The target was a bacterial STAS domain-containing protein.

Target sequence: MSEEFSLTHQVDDTVLIIRTNGYLNDLGAEQVDEICSEHLEKSINKIVINLEQSPLINSIGISILIGVIEAIEESEGALAFTNLTPTNRKTFEMMGLLQFAQPFDKEEEAVAKFKG

Starting minibinder: MTERERFLWIVAKAILDTYKAGRVKKKKALKLVRRLIDMVKEINIPKDEREFLLSMLYDFEEEILETPPQ

Folding the sequences together gives this model.
């Protein structure tokens, strides 16, 4: 049941919005990476990842998201995570991810910031 | 062991274990560990903590390099 993963994505103006659902393990994080890579190739490099429906993230998922951060930085883009649980926010903070990606409580805030 | 040291150890260990299980290829495992190394070089932490974390992560990198693929 909770082992299945899905995501939806849309481009709002020049901002890619990814909304994940389910366990963000290696398989889930690879799908996020793939969508990000496809859009970076199109010069869409402002990316919002909404984790509201993915409260569980494992270590491999985190390590793959680090690669997503690297790709976005190489394109001189920006990454936001939204709707992090307190546990996930602490994990991302301790891992150093929030030095490279901005956290927002809600998706709308991140999208508004990036549309600027 | 600091909380950050424990979290980074857990992530690096998971990368190694996933590689040893054949669930990720060597090139990918190395890329993931090297990304952790790069982040540790850049984050704002005390010098002693950085040296410990780098030493630990280099050990994981070396073990991946030396372990034949499944």
């Amino acid at each position: 049941m909770s082992e299945e993963f899905s995501l939806t994505h849309q481009v709002d103006d020049t901002v890619l919005i990814i909304r994940t659902n389910g366990y963000l393990n290696d398989l889930g994080a690879e799908q996020v990476d793939e969508i990000c890579s496809e859009h970076l190739e199109k010069s869409i490099n402002k990316i919002v990842i909404n984790l509201e429906q993915s409260p569980l993230i494992n270590s491999i998922g985190i390590s793959i998201l680090i690669g997503v951060i690297e790709a976005i930085e190489e394109s001189e883009g920006a990454l936001a995570f939204t709707n992090l649980t307190p546990t996930n926010r602490k994990t991302f903070e301790m891992m150093g991810l929030l030095q490279f990606a901005q956290p927002f409580d809600k998706e709308e805030e991140a999208v508004a910031k990036f549309k600027g | 062991m600091t909380e950050r040291e424990r979290f980074l150890w857990i992530v690096a260990k998971a990368i190694l274990d996933t590689y040893k299980a054949g669930r990720v290829k060597k090139k990918k495992a190395l890329k993931l560990v090297r990304r952790l190394i790069d982040m540790v070089k850049e984050i704002n932490i005390p010098k002693d903590e950085r040296e410990f974390l780098l030493s630990m992560l280099y050990d994981f990198e070396e073990e991946i390099l030396e372990t034949p693929p499944q």

All structures and outcomes here were computed, and none was confirmed by experiment.

The first step was L8F, in the binder's first helix, where Leu8 lay against the target's Met95. Predicted binding was greatly improved, and this variant became the template, the design on which further edits were made. Phe8 kept the same partner, while the binder's Phe7 reached target Thr91 and its Leu32 gained contact with Ile60 and a backbone hydrogen bond to Ser63. Binder Arg35 lost its salt bridge to Glu70. The broad ring probably covered the methionine better than leucine had.

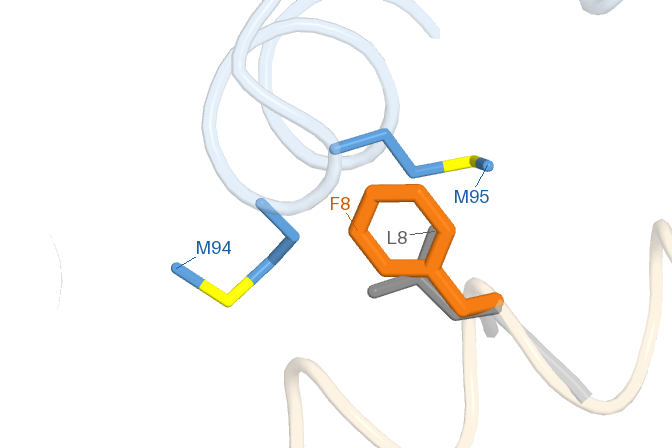
L8F beside Met94 and Met95, with the old side chain in gray, the new one in orange and target residues in blue. Only one of the repeated predictions is pictured each time, with dashes for its possible hydrogen bonds; some don't hold up in repeat predictions, and the text doesn't count them.

R35G removed a second-helix side chain that, in the template, rested on the target's Gly67. The modelled interaction got much weaker. Gly35 held no consistent contact, and the binder sat differently on the target. Losing the side chain, its charge or some helix stability could each have contributed.

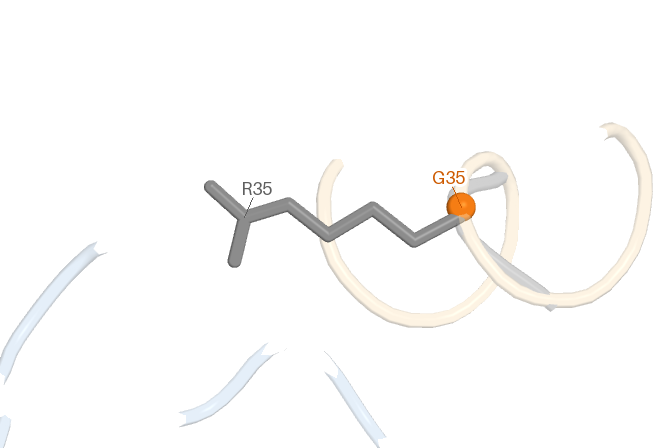
R35G, with the old binder laid onto the new pose and no target residue near enough to draw.

F8V put a small branched residue in place of the ring on target Met95. This was predicted to be very damaging. Val8 still reached Met95, but its neighbours rearranged: binder Phe7 left that methionine, binder Met39 traded Leu97 for it, and binder Leu32 lost its hydrogen bond to Ser63. Valine was probably too short to fill the space, and it also suits helices less well.

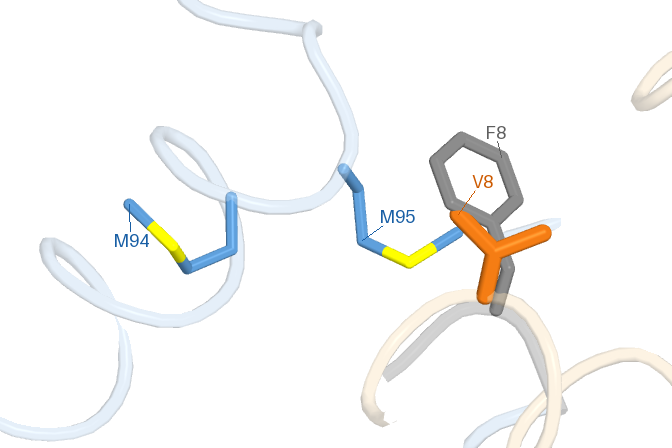
F8V with the target's Met94 and Met95.

R4E reversed the charge of the binder's Arg4, which lay along target Met94 and hydrogen-bonded to its backbone. Predicted binding was sharply reduced. Glu4 still touched Met94, but the hydrogen bond was gone. That was the likely cause, since arginine can donate a hydrogen bond to a backbone carbonyl and a carboxylate cannot.

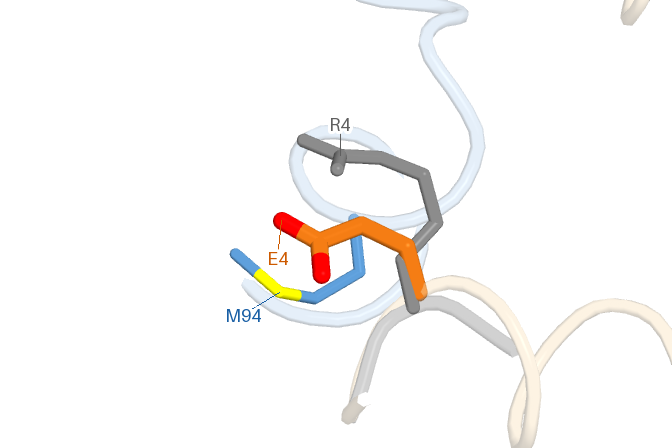
R4E next to the target's Met94.

With F8P, the ring on target Met95 gave way to proline. The modelled interface deteriorated severely, and the binder could not be placed with any certainty. Proline lacks the amide hydrogen needed within a helix, so it may have distorted the first helix as well as removing the ring.

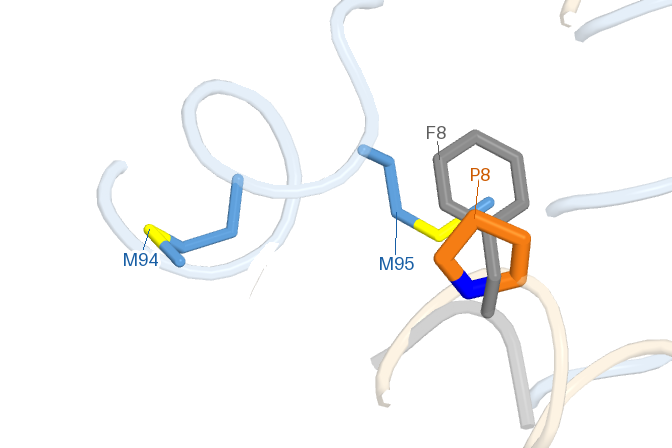
F8P with Met94 and Met95 of the target.

F7L changed the adjacent binder ring, which spanned the target's Lys90, Thr91, Met94 and Met95. The modelled interaction got weaker. Leu7 held both methionines but reached neither Lys90 nor Thr91, suggesting that in this template the smaller side chain covered too little of the target helix.

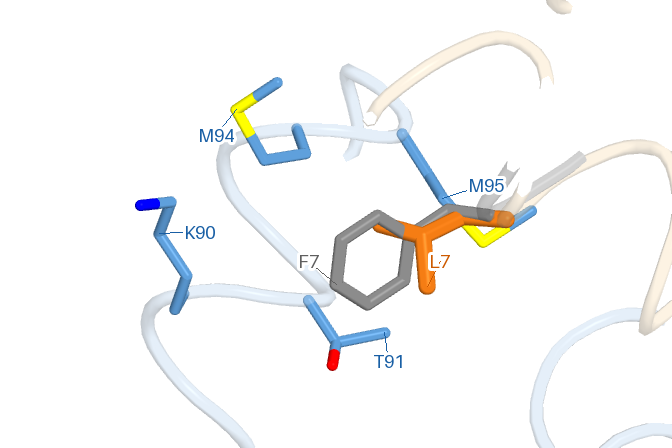
F7L facing the target's Lys90, Thr91, Met94 and Met95.

In the second helix, M39A shortened a residue that nestled among target Ile66, Gly96, Leu97 and Phe100. The edit was predicted to be damaging. Ala39 only grazed Ile66 and Glu70, presumably leaving the hydrophobic patch underfilled.

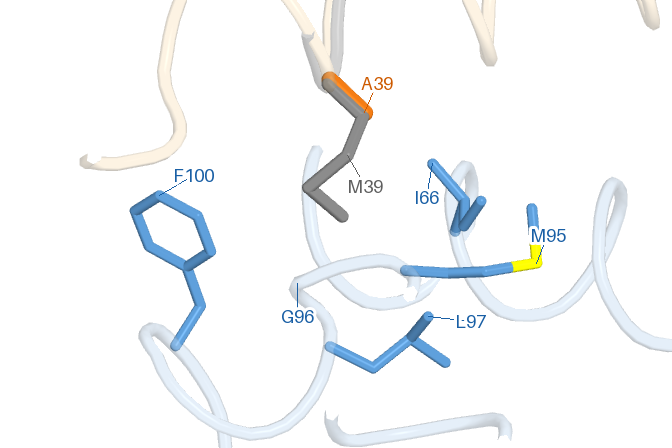
M39A amid the target's Ile66, Met95, Gly96, Leu97 and Phe100.

E3Y+L32N altered both helices. Binder Glu3 had formed a salt bridge with Lys90 and touched Met94, while binder Leu32 had contacted Ile60 and Ser63. Predicted binding was reduced. Tyr3 merely brushed Met94, and Asn32 hydrogen-bonded to Ser63 but left Ile60. Either the lost charge pair or the lost hydrophobic contact could have been responsible.

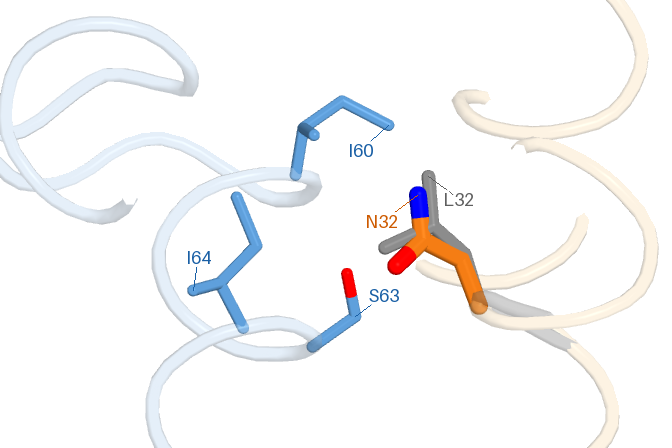
L32N near the target's Ile60, Ser63 and Ile64.

F8G+E42V replaced the ring on target Met95 together with the binder's Glu42, which leaned on target Phe100 close to the like-charged Glu73. The modelled interface deteriorated greatly. Val42 kept Phe100, but Gly8 hardly reached Met95, and binder Phe7 lost Thr91 and Met95. Given the earlier position 8 variants, glycine was the likelier culprit, although this step did not separate the two.

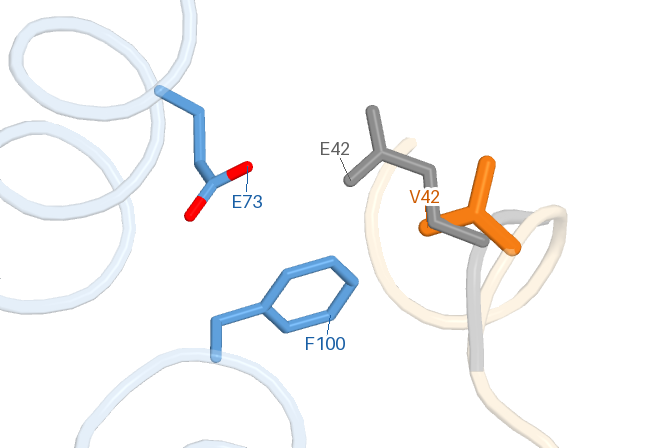
E42V beside the target's Glu73 and Phe100.

V11L enlarged a first-helix residue seated against target Ser59 and Met95. The modelled interaction got far weaker. Leu11 kept both partners and added Ile62, but binder Phe7 came off Thr91 and Met95, and binder Glu3 lost its salt bridge to Lys90. The extra bulk seems to have wedged the helix out of its close fit.

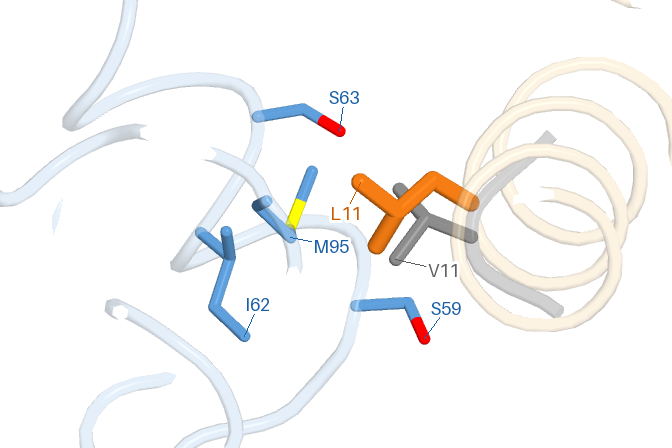
V11L among the target's Ser59, Ile62, Ser63 and Met95.

N44G fell in the loop after the second helix, where Asn44 made a backbone hydrogen bond to target Gln99. Predicted binding was reduced. Gly44 made the same bond, so the contacts did not explain the result; a more flexible loop is one possibility.

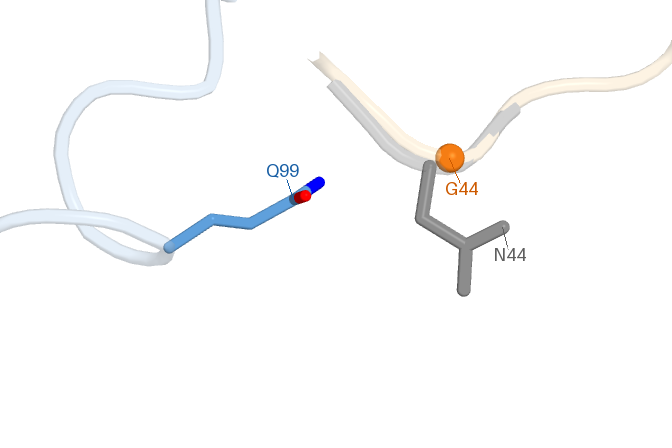
N44G with the target's Gln99.

R35Y+M39E exchanged the arginine on target Gly67 and the methionine in the patch around target Ile66 and Phe100. The pair was predicted to be damaging. The binder adopted another orientation, with Tyr35 hydrogen-bonded to the target's Glu93 backbone and lying across Met94, Met95, Gly96 and Gln99, and Glu39 just skimming Met94. A carboxylate would plausibly be unwelcome in the hydrophobic patch, but either edit could have driven the move.

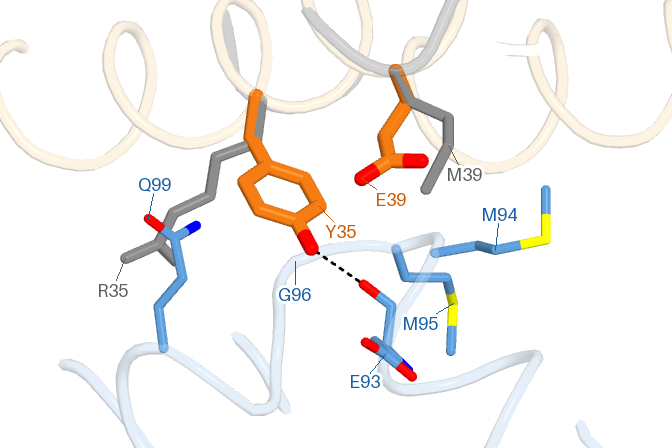
R35Y+M39E, with the old binder laid onto the new pose, near target Glu93, Met94, Met95, Gly96 and Gln99.

I15M+D38P changed the binder's Ile15, which touched target Ile60 from the first helix, and its Asp38, which sat near the like-charged target Glu70 from the second. The modelled interaction got weaker. Met15 added Ser59, Pro38 met Glu70, and binder Lys28 and Arg35 formed salt bridges with target Asp26 and Asp33, respectively. These gains did not account for the outcome, though proline may have strained the helix.

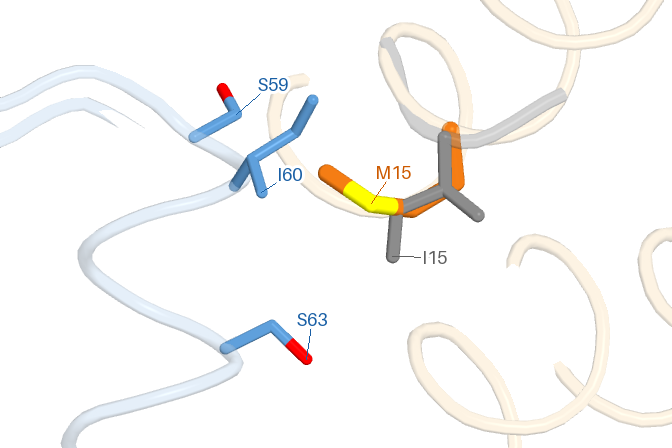
I15M, from the paired edit, with the target's Ser59, Ile60 and Ser63.

I15M was then made alone, again replacing the isoleucine on target Ile60. Predicted binding was reduced. Met15 touched Ser59 and Ile60 as before, so this edit carried a cost even without the proline. A compact, branched side chain perhaps suited the spot better than a long, flexible one.

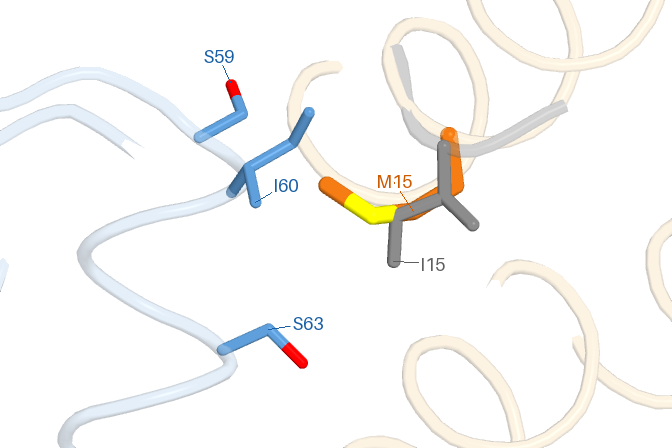
I15M alone, with the target's Ser59, Ile60 and Ser63.

R4E+F7N replaced the arginine bonded to the target's Met94 backbone and the ring spanning Lys90, Thr91, Met94 and Met95. The modelled interface deteriorated badly. Glu4 made no hydrogen bond, Asn7 retained only Met95, and binder Met39 lost Gly96. R4E had been very costly alone, so the asparagine's share was unclear.

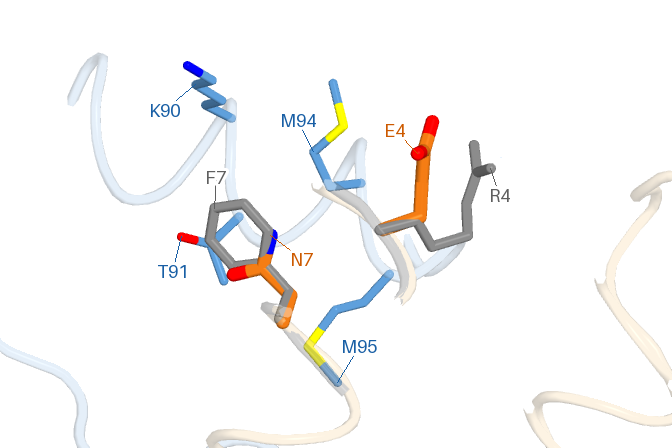
R4E+F7N opposite the target's Lys90, Thr91, Met94 and Met95.

R35G+E42K removed the arginine on target Gly67 and reversed the charge of the glutamate beside target Phe100 and Glu73. The combination was predicted to be advantageous and became the template, with Phe8 retained. Gly35 lightly touched Ile66 and Glu70, and Lys42 stayed on Phe100. Binder Ile15 gained Ser63, while binder Leu32 moved from Ile60 to Ile64 and lost its hydrogen bond. Because R35G alone had fared so poorly on the same template, E42K made the difference, probably by relieving repulsion from Glu73 and restoring positive charge near an acidic surface. Whether glycine helped once lysine was present remained untested.

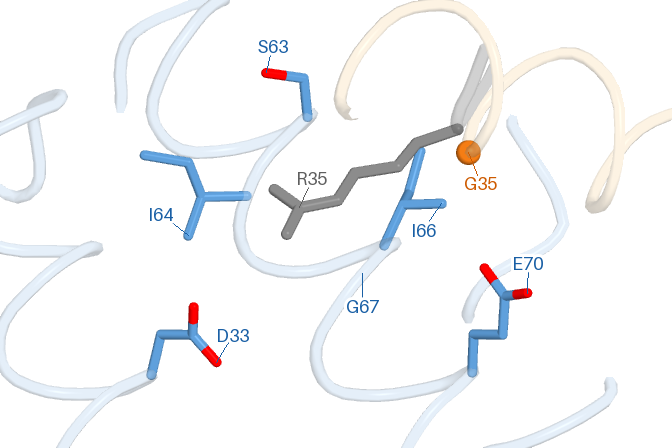
R35G with the target's Asp33, Ser63, Ile64, Ile66, Gly67 and Glu70.

On this template, D38N+N44L changed the aspartate lying against target Glu70 and the loop residue bonded to target Gln99. Predicted binding was essentially unchanged. Asn38 hydrogen-bonded to Glu70, and Leu44 preserved the backbone bond, which needs no particular side chain. Both edits may have been neutral, or their effects may have cancelled.

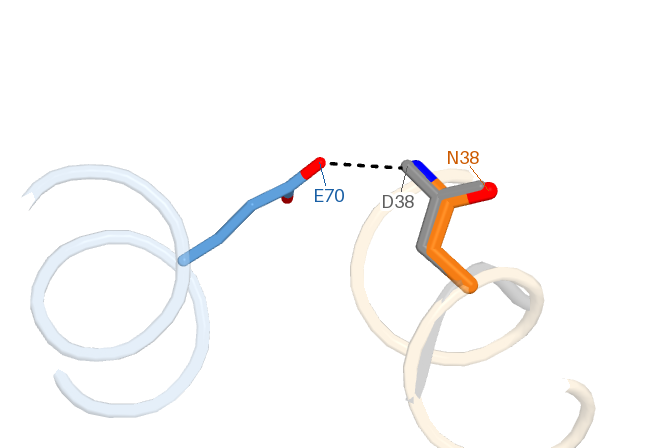
D38N beside the target's Glu70.

F7L+M39L put leucines in place of the ring across target Lys90, Thr91, Met94 and Met95 and the methionine on target Ile66, Gly96 and Phe100. The pair was predicted to be tolerated, without displacing the template. Leu39 held Ile66 and Phe100, and Leu7 this time kept Thr91 along with both methionines. That may be why the earlier cost of F7L did not appear, though both the template and the accompanying edit differed.

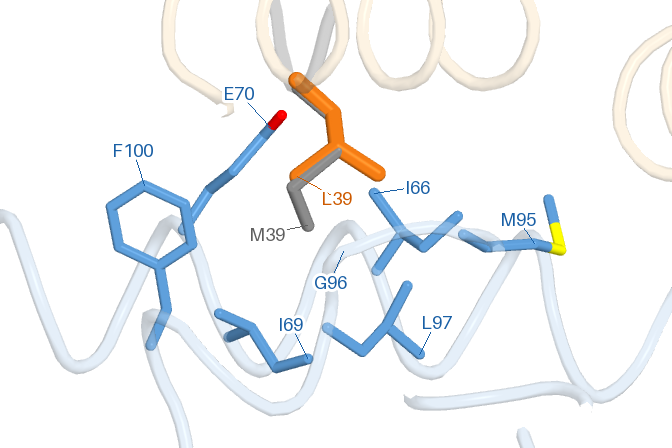
M39L among target residues including Ile66, Gly96, Leu97 and Phe100.

K28L+M39V replaced the second-helix lysine paired with target Glu30 and the methionine on Ile66, Gly96 and Phe100. The modelled interaction got much weaker. The binder shifted to a different placement, with Leu28 against target Ile69, Glu70 and Phe100, and Val39 against Met94. Trading a salt bridge for a hydrophobic side chain while shortening residue 39 may have encouraged the shift, but neither edit was tried alone.

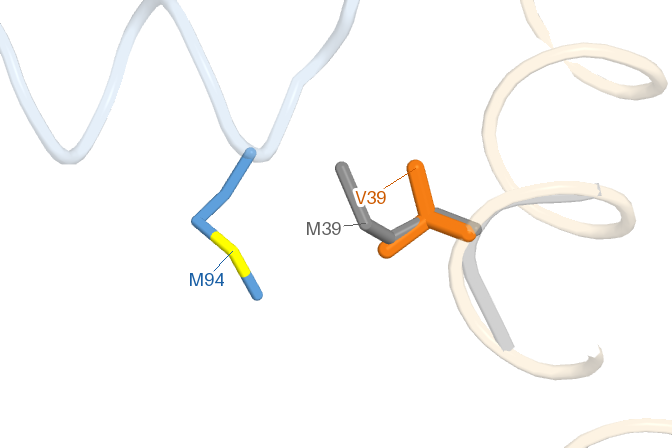
M39V, with the old binder laid onto the new pose, beside the target's Met94.

The best design of the series carried L8F+R35G+E42K. Its interface was modelled with confidence, and its predicted binding was greatly improved over the start.

Final sequence: MTERERFFWIVAKAILDTYKAGRVKKKKALKLVRGLIDMVKKINIPKDEREFLLSMLYDFEEEILETPPQ

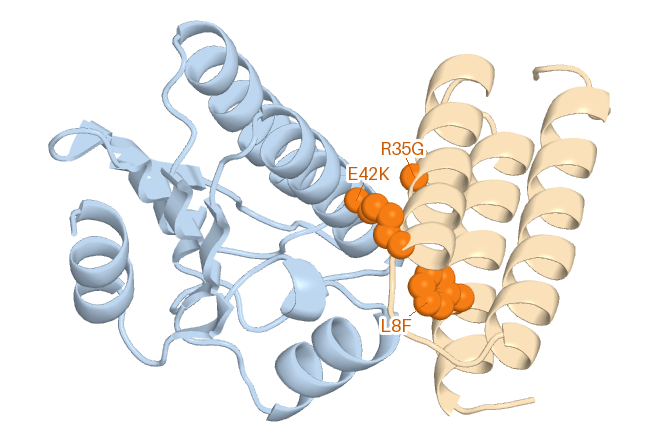
The whole final complex, with the target in pale blue, the binder in pale orange and the side chains that differ from the start as orange spheres.

Against this target, the predictions favored a first helix fitted closely around the target's Met94 and Met95. On the binder, that meant an arginine at position 4 to bond to the Met94 backbone, a phenylalanine at 8 over Met95, a compact valine at 11 and an isoleucine at 15 against Ile60. Position 7 called for a large hydrophobic residue, with phenylalanine more dependable than leucine.

In the second helix, the predictions favored a sizeable hydrophobic residue at 39, methionine or possibly leucine, against target Ile66 and Phe100. They also preferred lysine to glutamate at 42, near target Glu73, at least with glycine at 35. Binder Glu3, Lys28 and Leu32 seemed worth keeping, though they were changed only in paired edits. The changes to avoid were a small residue or proline at 8, an acid at 4, extra bulk at 11, methionine at 15, alanine at 39, glycine at 44, and glycine at 35 without the lysine at 42.